The target, tRNA(adenine(34)) deaminase from Spiroplasma: MNNKEEIFQKLYSLVRNAAKKDSVPIAAIVSNKKGEIIGIGQNKTNKNIVTSHAEIYAINQACKKIKASKLQDCTIWITVEPCMMCLGAIINAGIKKINYYLENEKFGFVKSNHTFDLSKMTIHKINDNKEKNDLKNIMQGFFLKLR

The starting binder, a nanobody: QVQLVESGGGPVEAGGSLRLSCAASGRTSSISSMAWFRQAPGKEREFLSVLALQFNLTSIADSVKGRFTMSRDPAKITVYLQMNGLKPEDTAVYYCAALRGGLSSGLIRPETYDDWGQGTQVTVSS

Predicted starting complex, target first:
């Protein structure tokens, strides 16, 4: 299993866990230059905290693990397009590589960003249909939970 | 304070099609999801479909899958329910509902939604 596949499997595990706990199934991972996972986060919407986004948890965990406030040469992997708050956090952390799977039409940075210059960043919307469908299926199941 | 207005109901012969519309007005920026329900006489409201606006992602009830399709107007908060292959069992009042605020589980439950339209009657003759 290559590094990208290992990252996705961990993201998938995190979003399944979030859905089981009745939280919106969004997850994020920070990996270092060697491709090692150094930060993870999942959405905690059931905590009533406005900053409880997966990206924030993943960035903070990564900083704590390497004992630094900058994450140069790191990559952040996010199941959903980050919002402007999280884009700001990624930029402040010095992360220049963003990978995400699903679009966020209402709150995503792609339509909302008119201020940050992203020209020196590498930003990829990952276009693997199986991976995207797996994430969509978890999201759809979350919407339909009765219990 | 969101107002929802359904339209497009009416009489239709079995096997026919109808397209229902729901136009939202007021504080529409607060809407996170919109859904279709129906209620036949003497029955509880039945979930049909939901659109999560954040992801432009729909879910549809198994009972109408393949016959009903939910969609939206990309320019405004208006959702549609395309109903094909209509049967007498589809006779009901059809309601549009909106959830304000953050996304939630339990979108199949009528109690989850904040705002409701007055409904539009669909009557399918045999």

The site included a largely hydrophobic helical stretch of the target (Met139, Phe142, Phe143, Leu144), the tail beyond it, and a loop carrying Asn104 to Phe107. The binder's CDR1 met the loop, CDR2 bridged loop and helix, and CDR3 lay along the helix end and tail. Numbering is sequential along each chain, with no antibody scheme. All structures and effects were computed, not measured by experiment.

## Mutant 1: p.Ala52Ile

Binder Ala52, in CDR2, rested against target Phe143. The p.Ala52Ile mutant's predicted binding paralleled that of the starting design, which was retained. Isoleucine touched the same ring, as binder Phe55 now did too, so this branched side chain apparently fitted without adding much.

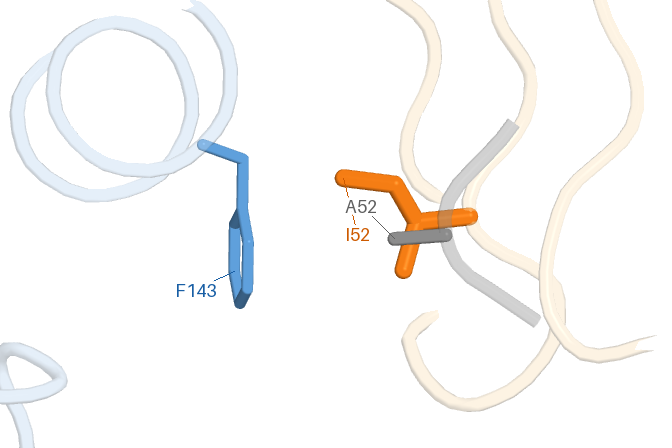
The p.Ala52Ile replacement beside target Phe143, with the old side chain gray, the new one orange and target residues blue. In every panel, a dashed line is a polar contact in that particular model; some don't hold up in repeat predictions, and the text doesn't count them.

## Mutant 2: p.Arg109Tyr

Binder Arg109, in CDR3, only grazed target Leu146. When p.Arg109Tyr was introduced, the modelled complex was tighter, and the replacement was carried forward. Tyrosine packed against Leu146 and hydrogen-bonded to the backbone of target Arg147, which may have secured the tail in this design. Binder Leu103 also reached target Val24, while binder Ile108 left Leu146.

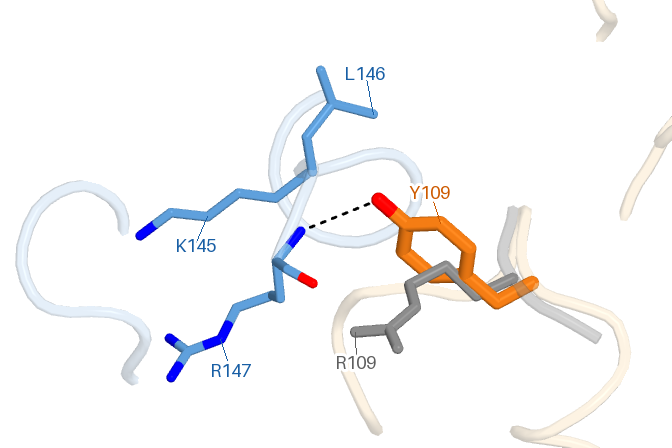
The p.Arg109Tyr replacement with target Lys145, Leu146 and Arg147.

## Mutant 3: p.Leu57Gly

Binder Leu57, in CDR2, lay across target Lys136, Met139 and Gln140. Against the best design so far, p.Leu57Gly was predicted to leave a far poorer binder. No reliable pose emerged. Glycine probably gave up the packing on the helix and loosened CDR2.

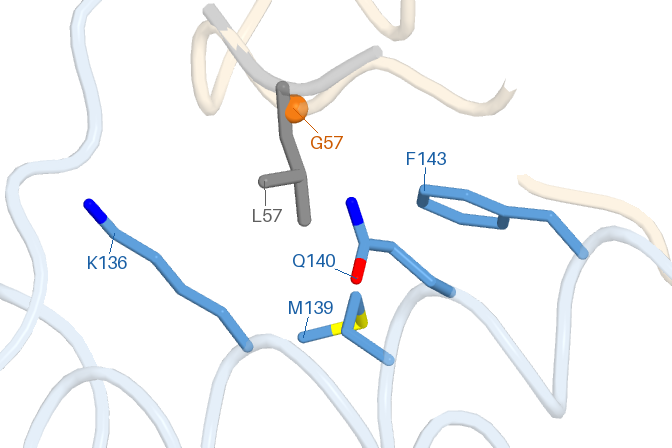
The p.Leu57Gly mutant laid onto the earlier pose, with target Lys136, Met139, Gln140 and Phe143.

## Mutant 4: p.Ser104Arg

Binder Ser104, in CDR3, brushed target Phe142 and Phe143. For the p.Ser104Arg mutant, predicted affinity rose, and it became the best design so far. Arginine itself only skimmed Phe142, so the benefit may have been indirect: binder Leu57 gained contact with Phe143, and binder Ser59 hydrogen-bonded to the backbone of target Gln140.

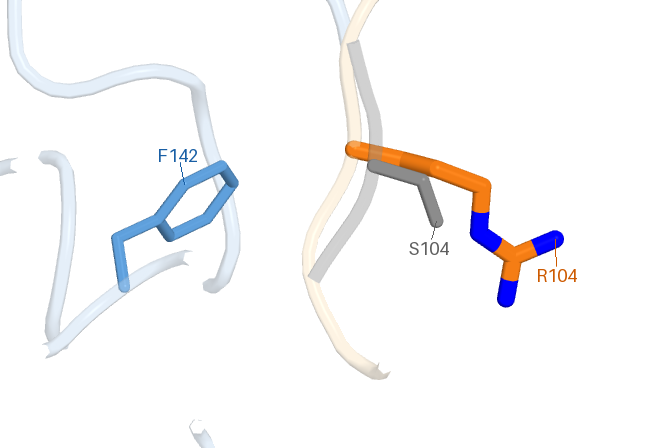
The p.Ser104Arg replacement with target Phe142.

## Mutant 5: p.Ser105Thr

Binder Ser105, in CDR3, hydrogen-bonded to target Asp22 and sat against target Phe142. In predicted binding, the p.Ser105Thr mutant greatly underperformed the best design so far. It could not be placed with confidence. Threonine keeps the hydroxyl, which suggested that its extra methyl group crowded the site or disturbed the loop.

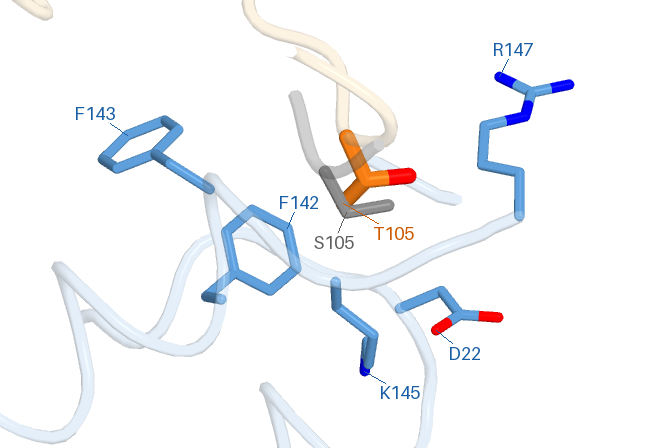
The p.Ser105Thr replacement with target Asp22, Phe142, Phe143, Lys145 and Arg147.

## Mutant 6: p.Tyr109Arg

Binder Tyr109 lay against target Leu146 and Arg147 and bonded to the latter's backbone. When p.Tyr109Arg restored the original residue, the modelled complex was about as tight as before, and tyrosine stayed. Arginine now packed against Leu146, although the Arg147 contacts vanished and binder Ile108 left target Leu144. Tyrosine's earlier advantage may thus have depended on its surroundings, which now included binder Arg104.

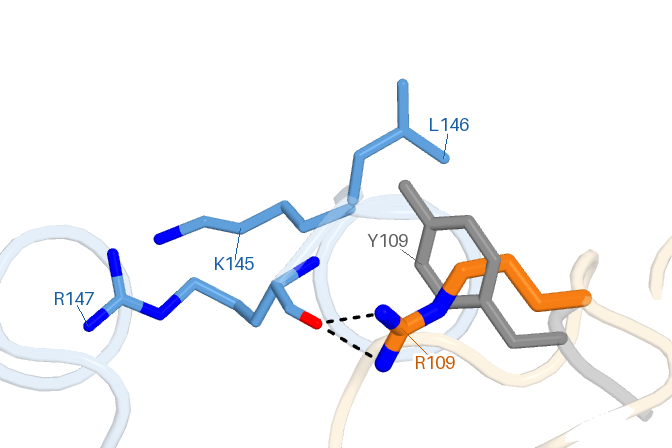
The p.Tyr109Arg replacement with target Lys145, Leu146 and Arg147.

## Mutant 7: p.Ser29Leu

Binder Ser29, in CDR1, hydrogen-bonded through its backbone to target Lys106. Against the best design so far, p.Ser29Leu was predicted to leave binding essentially unchanged, and it was not kept. Leucine made the same bond, presumably because a main-chain contact asks little of the side chain.

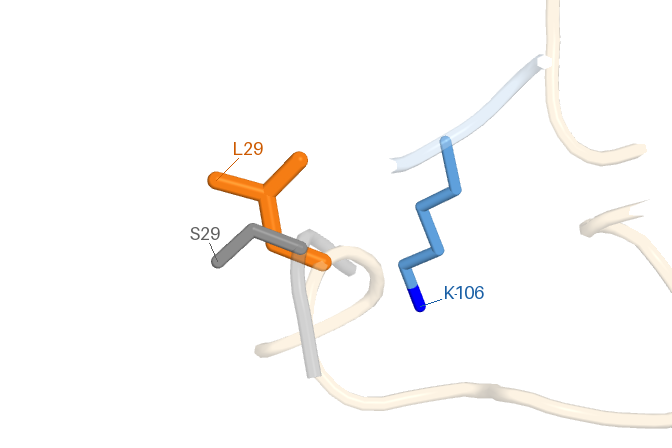
The p.Ser29Leu replacement with target Lys106.

## Mutant 8: p.Leu103Asp and p.Gly106Thr

In CDR3, binder Leu103 touched target Val24 and Phe143, and binder Gly106 shared a backbone hydrogen bond with Phe143. For the mutant with p.Leu103Asp and p.Gly106Thr, predicted affinity fell steeply. The pose shifted, leaving aspartate without a steady partner and threonine just grazing target Thr45. Contacts rearranged elsewhere too, with binder framework residue Phe47 losing target Leu144. Either charge on a hydrophobic patch or the loss of glycine's backbone freedom could have been responsible.

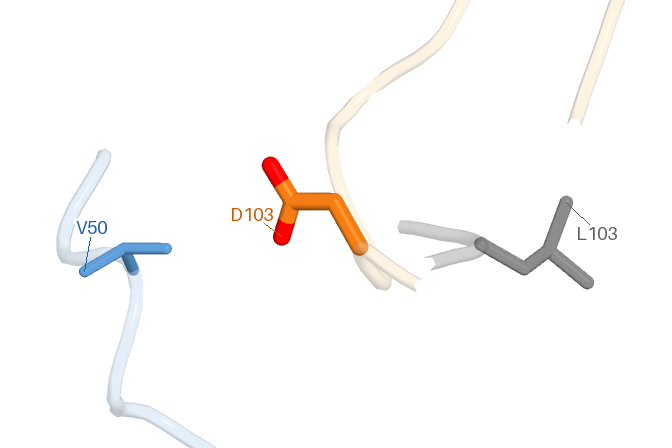
The p.Leu103Asp replacement with target Val50, the old binder laid onto the new pose.

## Mutant 9: p.Ser33Ala and p.Thr112Val

Neither binder Ser33 in CDR1 nor binder Thr112 in CDR3 touched the target steadily. With p.Ser33Ala and p.Thr112Val, the mutant outperformed the best design so far in predicted binding, and both were carried forward. The new residues also lacked steady contacts, but binder Phe55 gained target Val24, Ile26 and Phe143. Meanwhile, binder Leu57 lost Phe143 and binder Ser59 lost its bond to target Gln140. The less polar side chains may have resettled the loops, though neither could be credited alone.

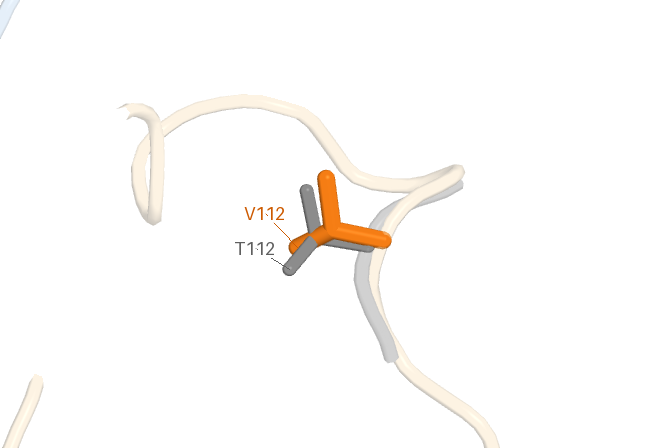
The p.Thr112Val replacement, with no target residue near enough to draw.

## Mutant 10: p.Ser29Asp and p.Phe55Trp

Binder Ser29 bonded to target Lys106, while binder Phe55, in CDR2, nestled among target Val24, Ile26, Val80, Met139 and Phe143. When p.Ser29Asp and p.Phe55Trp were introduced, the modelled complex was much weaker. Aspartate kept the backbone bond. Tryptophan traded Ile26 for target Asn104, which lost its hydrogen bond to binder Gln54, and new bonds from binder Ser59 and Gly106 did not compensate. An oversized ring was a plausible cause, but aspartate could not be excluded.

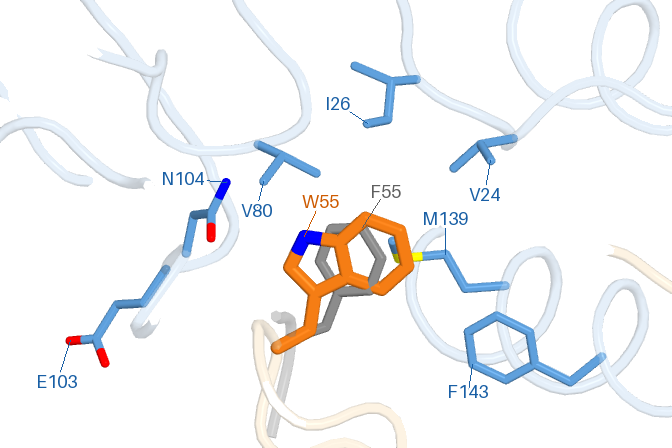
The p.Phe55Trp replacement with target Val24, Ile26, Val80, Asn104, Met139 and Phe143.

## Mutant 11: p.Ala52Leu

Binder Ala52 still rested against target Phe143. Against the best design so far, p.Ala52Leu was predicted to leave a much poorer binder. Leucine kept that contact, but binder Phe55 lost target Val24 and Ile26, and binder Ser105 lost its bond to target Asp22. Since isoleucine had been tolerated earlier, leucine's shape or the changed surroundings seemed likelier causes than size alone.

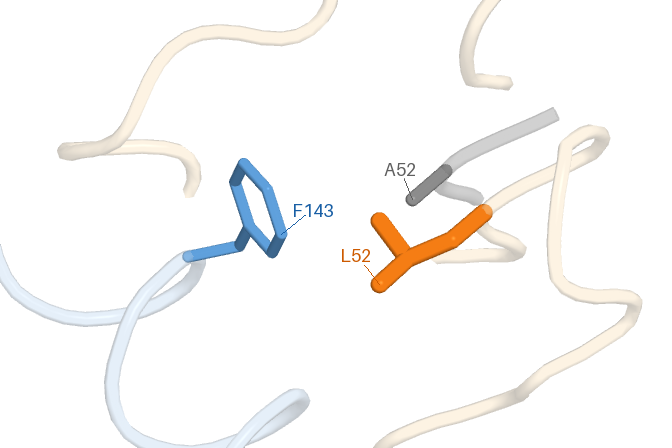
The p.Ala52Leu replacement with target Phe143.

## Mutant 12: p.Leu57Tyr

Binder Leu57 spanned target Lys136, Met139 and Gln140. For the p.Leu57Tyr mutant, predicted affinity fell far below that of the best design so far. Tyrosine touched target Leu102 and Lys136 but abandoned Met139 and Gln140, and binder Tyr109 lost target Arg147. The long, flat ring probably could not follow the helix as leucine did.

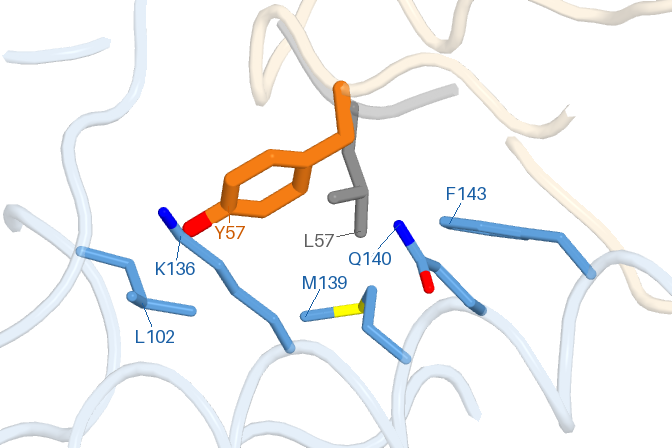
The p.Leu57Tyr replacement with target Leu102, Lys136, Met139, Gln140 and Phe143.

## Mutant 13: p.Gln54Phe

Binder Gln54, in CDR2, hydrogen-bonded to target Asn104, paired backbones with target Glu105, and packed against target Asn104, Lys106 and Phe107. The p.Gln54Phe mutant underperformed the best design so far by a wide margin in predicted binding. Phenylalanine kept every partner except Asn104. Binder Phe55 also lost target Val24 and Ile26, although binder Gly106 gained a backbone bond to target Lys145. Glutamine's amide likely helped position CDR2 through a bond the ring could not make.

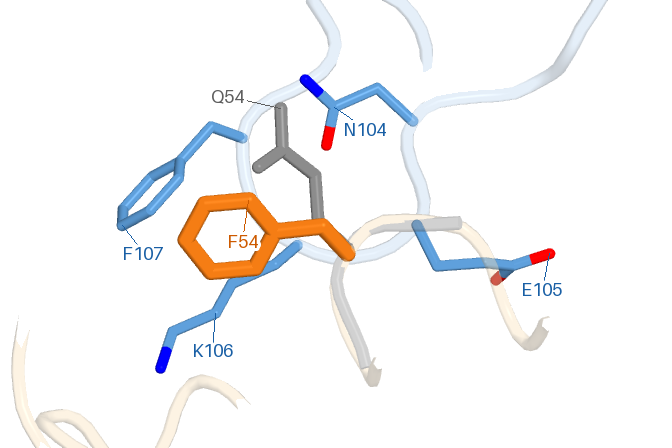
The p.Gln54Phe replacement with target Asn104, Glu105, Lys106 and Phe107.

## Mutant 14: p.Leu53Thr and p.Leu103Lys

Binder Leu53, in CDR2, scarcely reached target Glu105, while binder Leu103 leaned on target Phe143. When p.Leu53Thr and p.Leu103Lys were introduced, the complex was predicted to be far weaker. No dependable pose was found. As in mutant 8, a charge at binder position 103 may have suited the aromatic surface poorly, but neither mutant isolated that change.

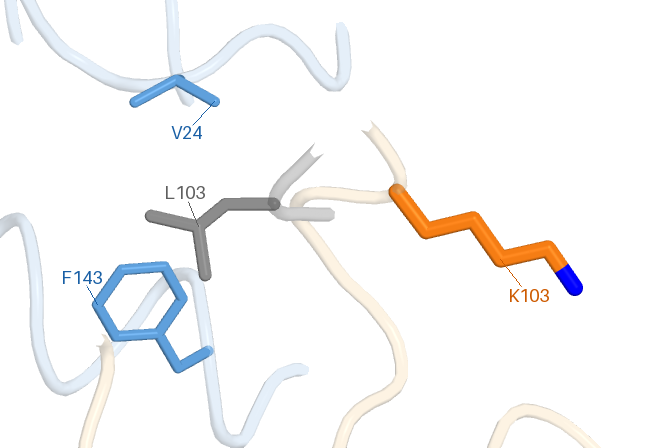
The p.Leu103Lys replacement laid onto the earlier pose, with target Val24 and Phe143.

## Mutant 15: p.Ser32Val

Binder Ser32, in CDR1, lightly touched target Lys106. Against the best design so far, p.Ser32Val was predicted to leave a comparable binder, and serine stayed. Valine packed against target Lys106 and Phe107, but binder Phe55 lost target Val24 and Ile26, so gain and loss may have cancelled.

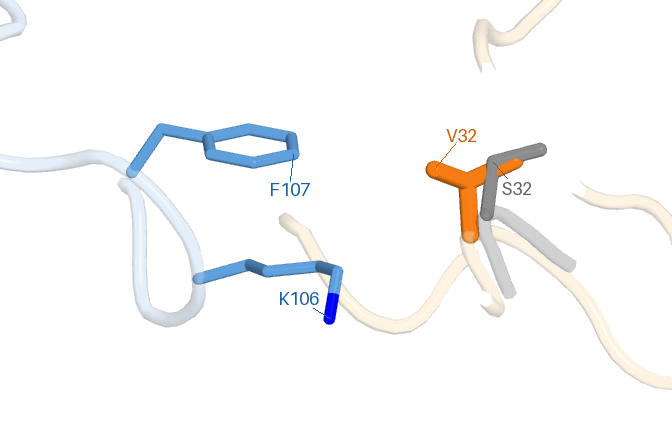
The p.Ser32Val replacement with target Lys106 and Phe107.

## Mutant 16: p.Phe55Arg

Binder Phe55 occupied the pocket of target Val24, Ile26, Val80, Met139 and Phe143. For the p.Phe55Arg mutant, predicted affinity fell sharply. Its pose was uncertain, but burying a charged group among nonpolar side chains would probably have been costly.

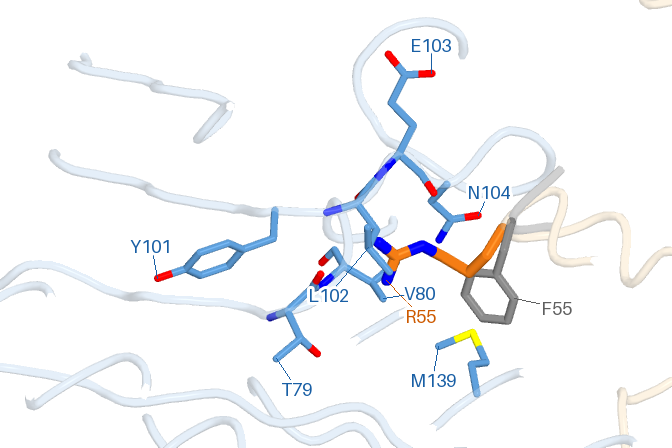
The p.Phe55Arg mutant laid onto the earlier pose, with target residues including Val80, Tyr101, Asn104 and Met139.

## Mutant 17: p.Leu57Asn

Binder Leu57 covered target Lys136, Met139 and Gln140. In predicted binding, the p.Leu57Asn mutant underperformed the best design so far. Asparagine only brushed those residues and target Phe143. Its roughly leucine-like shape may explain why it cost less than glycine or tyrosine, while its polar amide packed poorly.

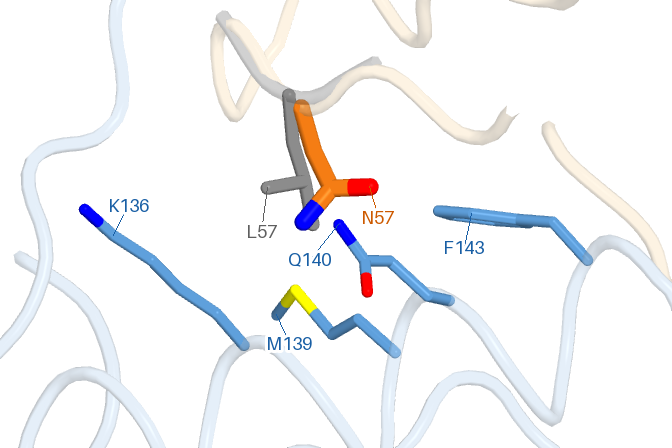
The p.Leu57Asn replacement with target Lys136, Met139, Gln140 and Phe143.

## The resulting design and its lessons

The best design overall was mutant 9: QVQLVESGGGPVEAGGSLRLSCAASGRTSSISAMAWFRQAPGKEREFLSVLALQFNLTSIADSVKGRFTMSRDPAKITVYLQMNGLKPEDTAVYYCAALRGGLRSGLIYPEVYDDWGQGTQVTVSS

It carried p.Ser33Ala, p.Ser104Arg, p.Arg109Tyr and p.Thr112Val. It was predicted to bind far better than the starting design, with a confidently modelled interface.

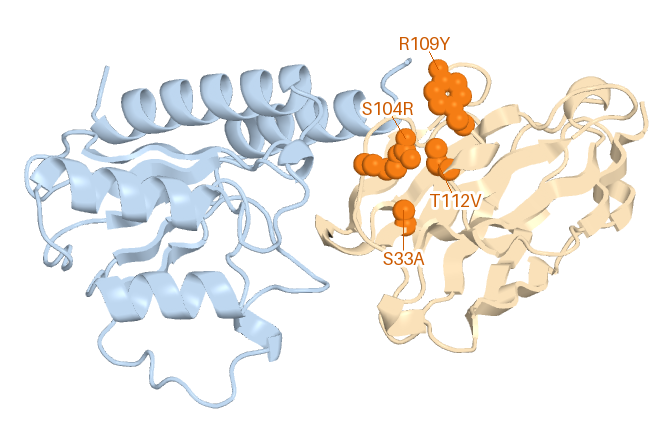
The whole final complex, with the target pale blue, the binder pale orange and side chains that differ from the start as orange spheres.

In the binder's CDR2, the predictions favored a hydrogen-bonding glutamine at 54 for target Asn104, phenylalanine at 55 for the hydrophobic pocket, and a medium-sized aliphatic leucine at 57 along the helix. Alanine sufficed at 52.

In CDR3 they favored a small serine at 105 for target Asp22. Paired replacements also pointed, less firmly, to hydrophobic leucine at 103 and glycine at 106, both meeting target Phe143. Tyrosine at 109 engaged the target's tail, although arginine matched it in a later design. Binder Arg104 and the Ala33 and Val112 pair appeared to help indirectly.

The predictions argued against charge at binder position 55 and probably 103, a ring at 54, leucine at 52, threonine at 105, and a missing, polar or aromatic side chain at 57.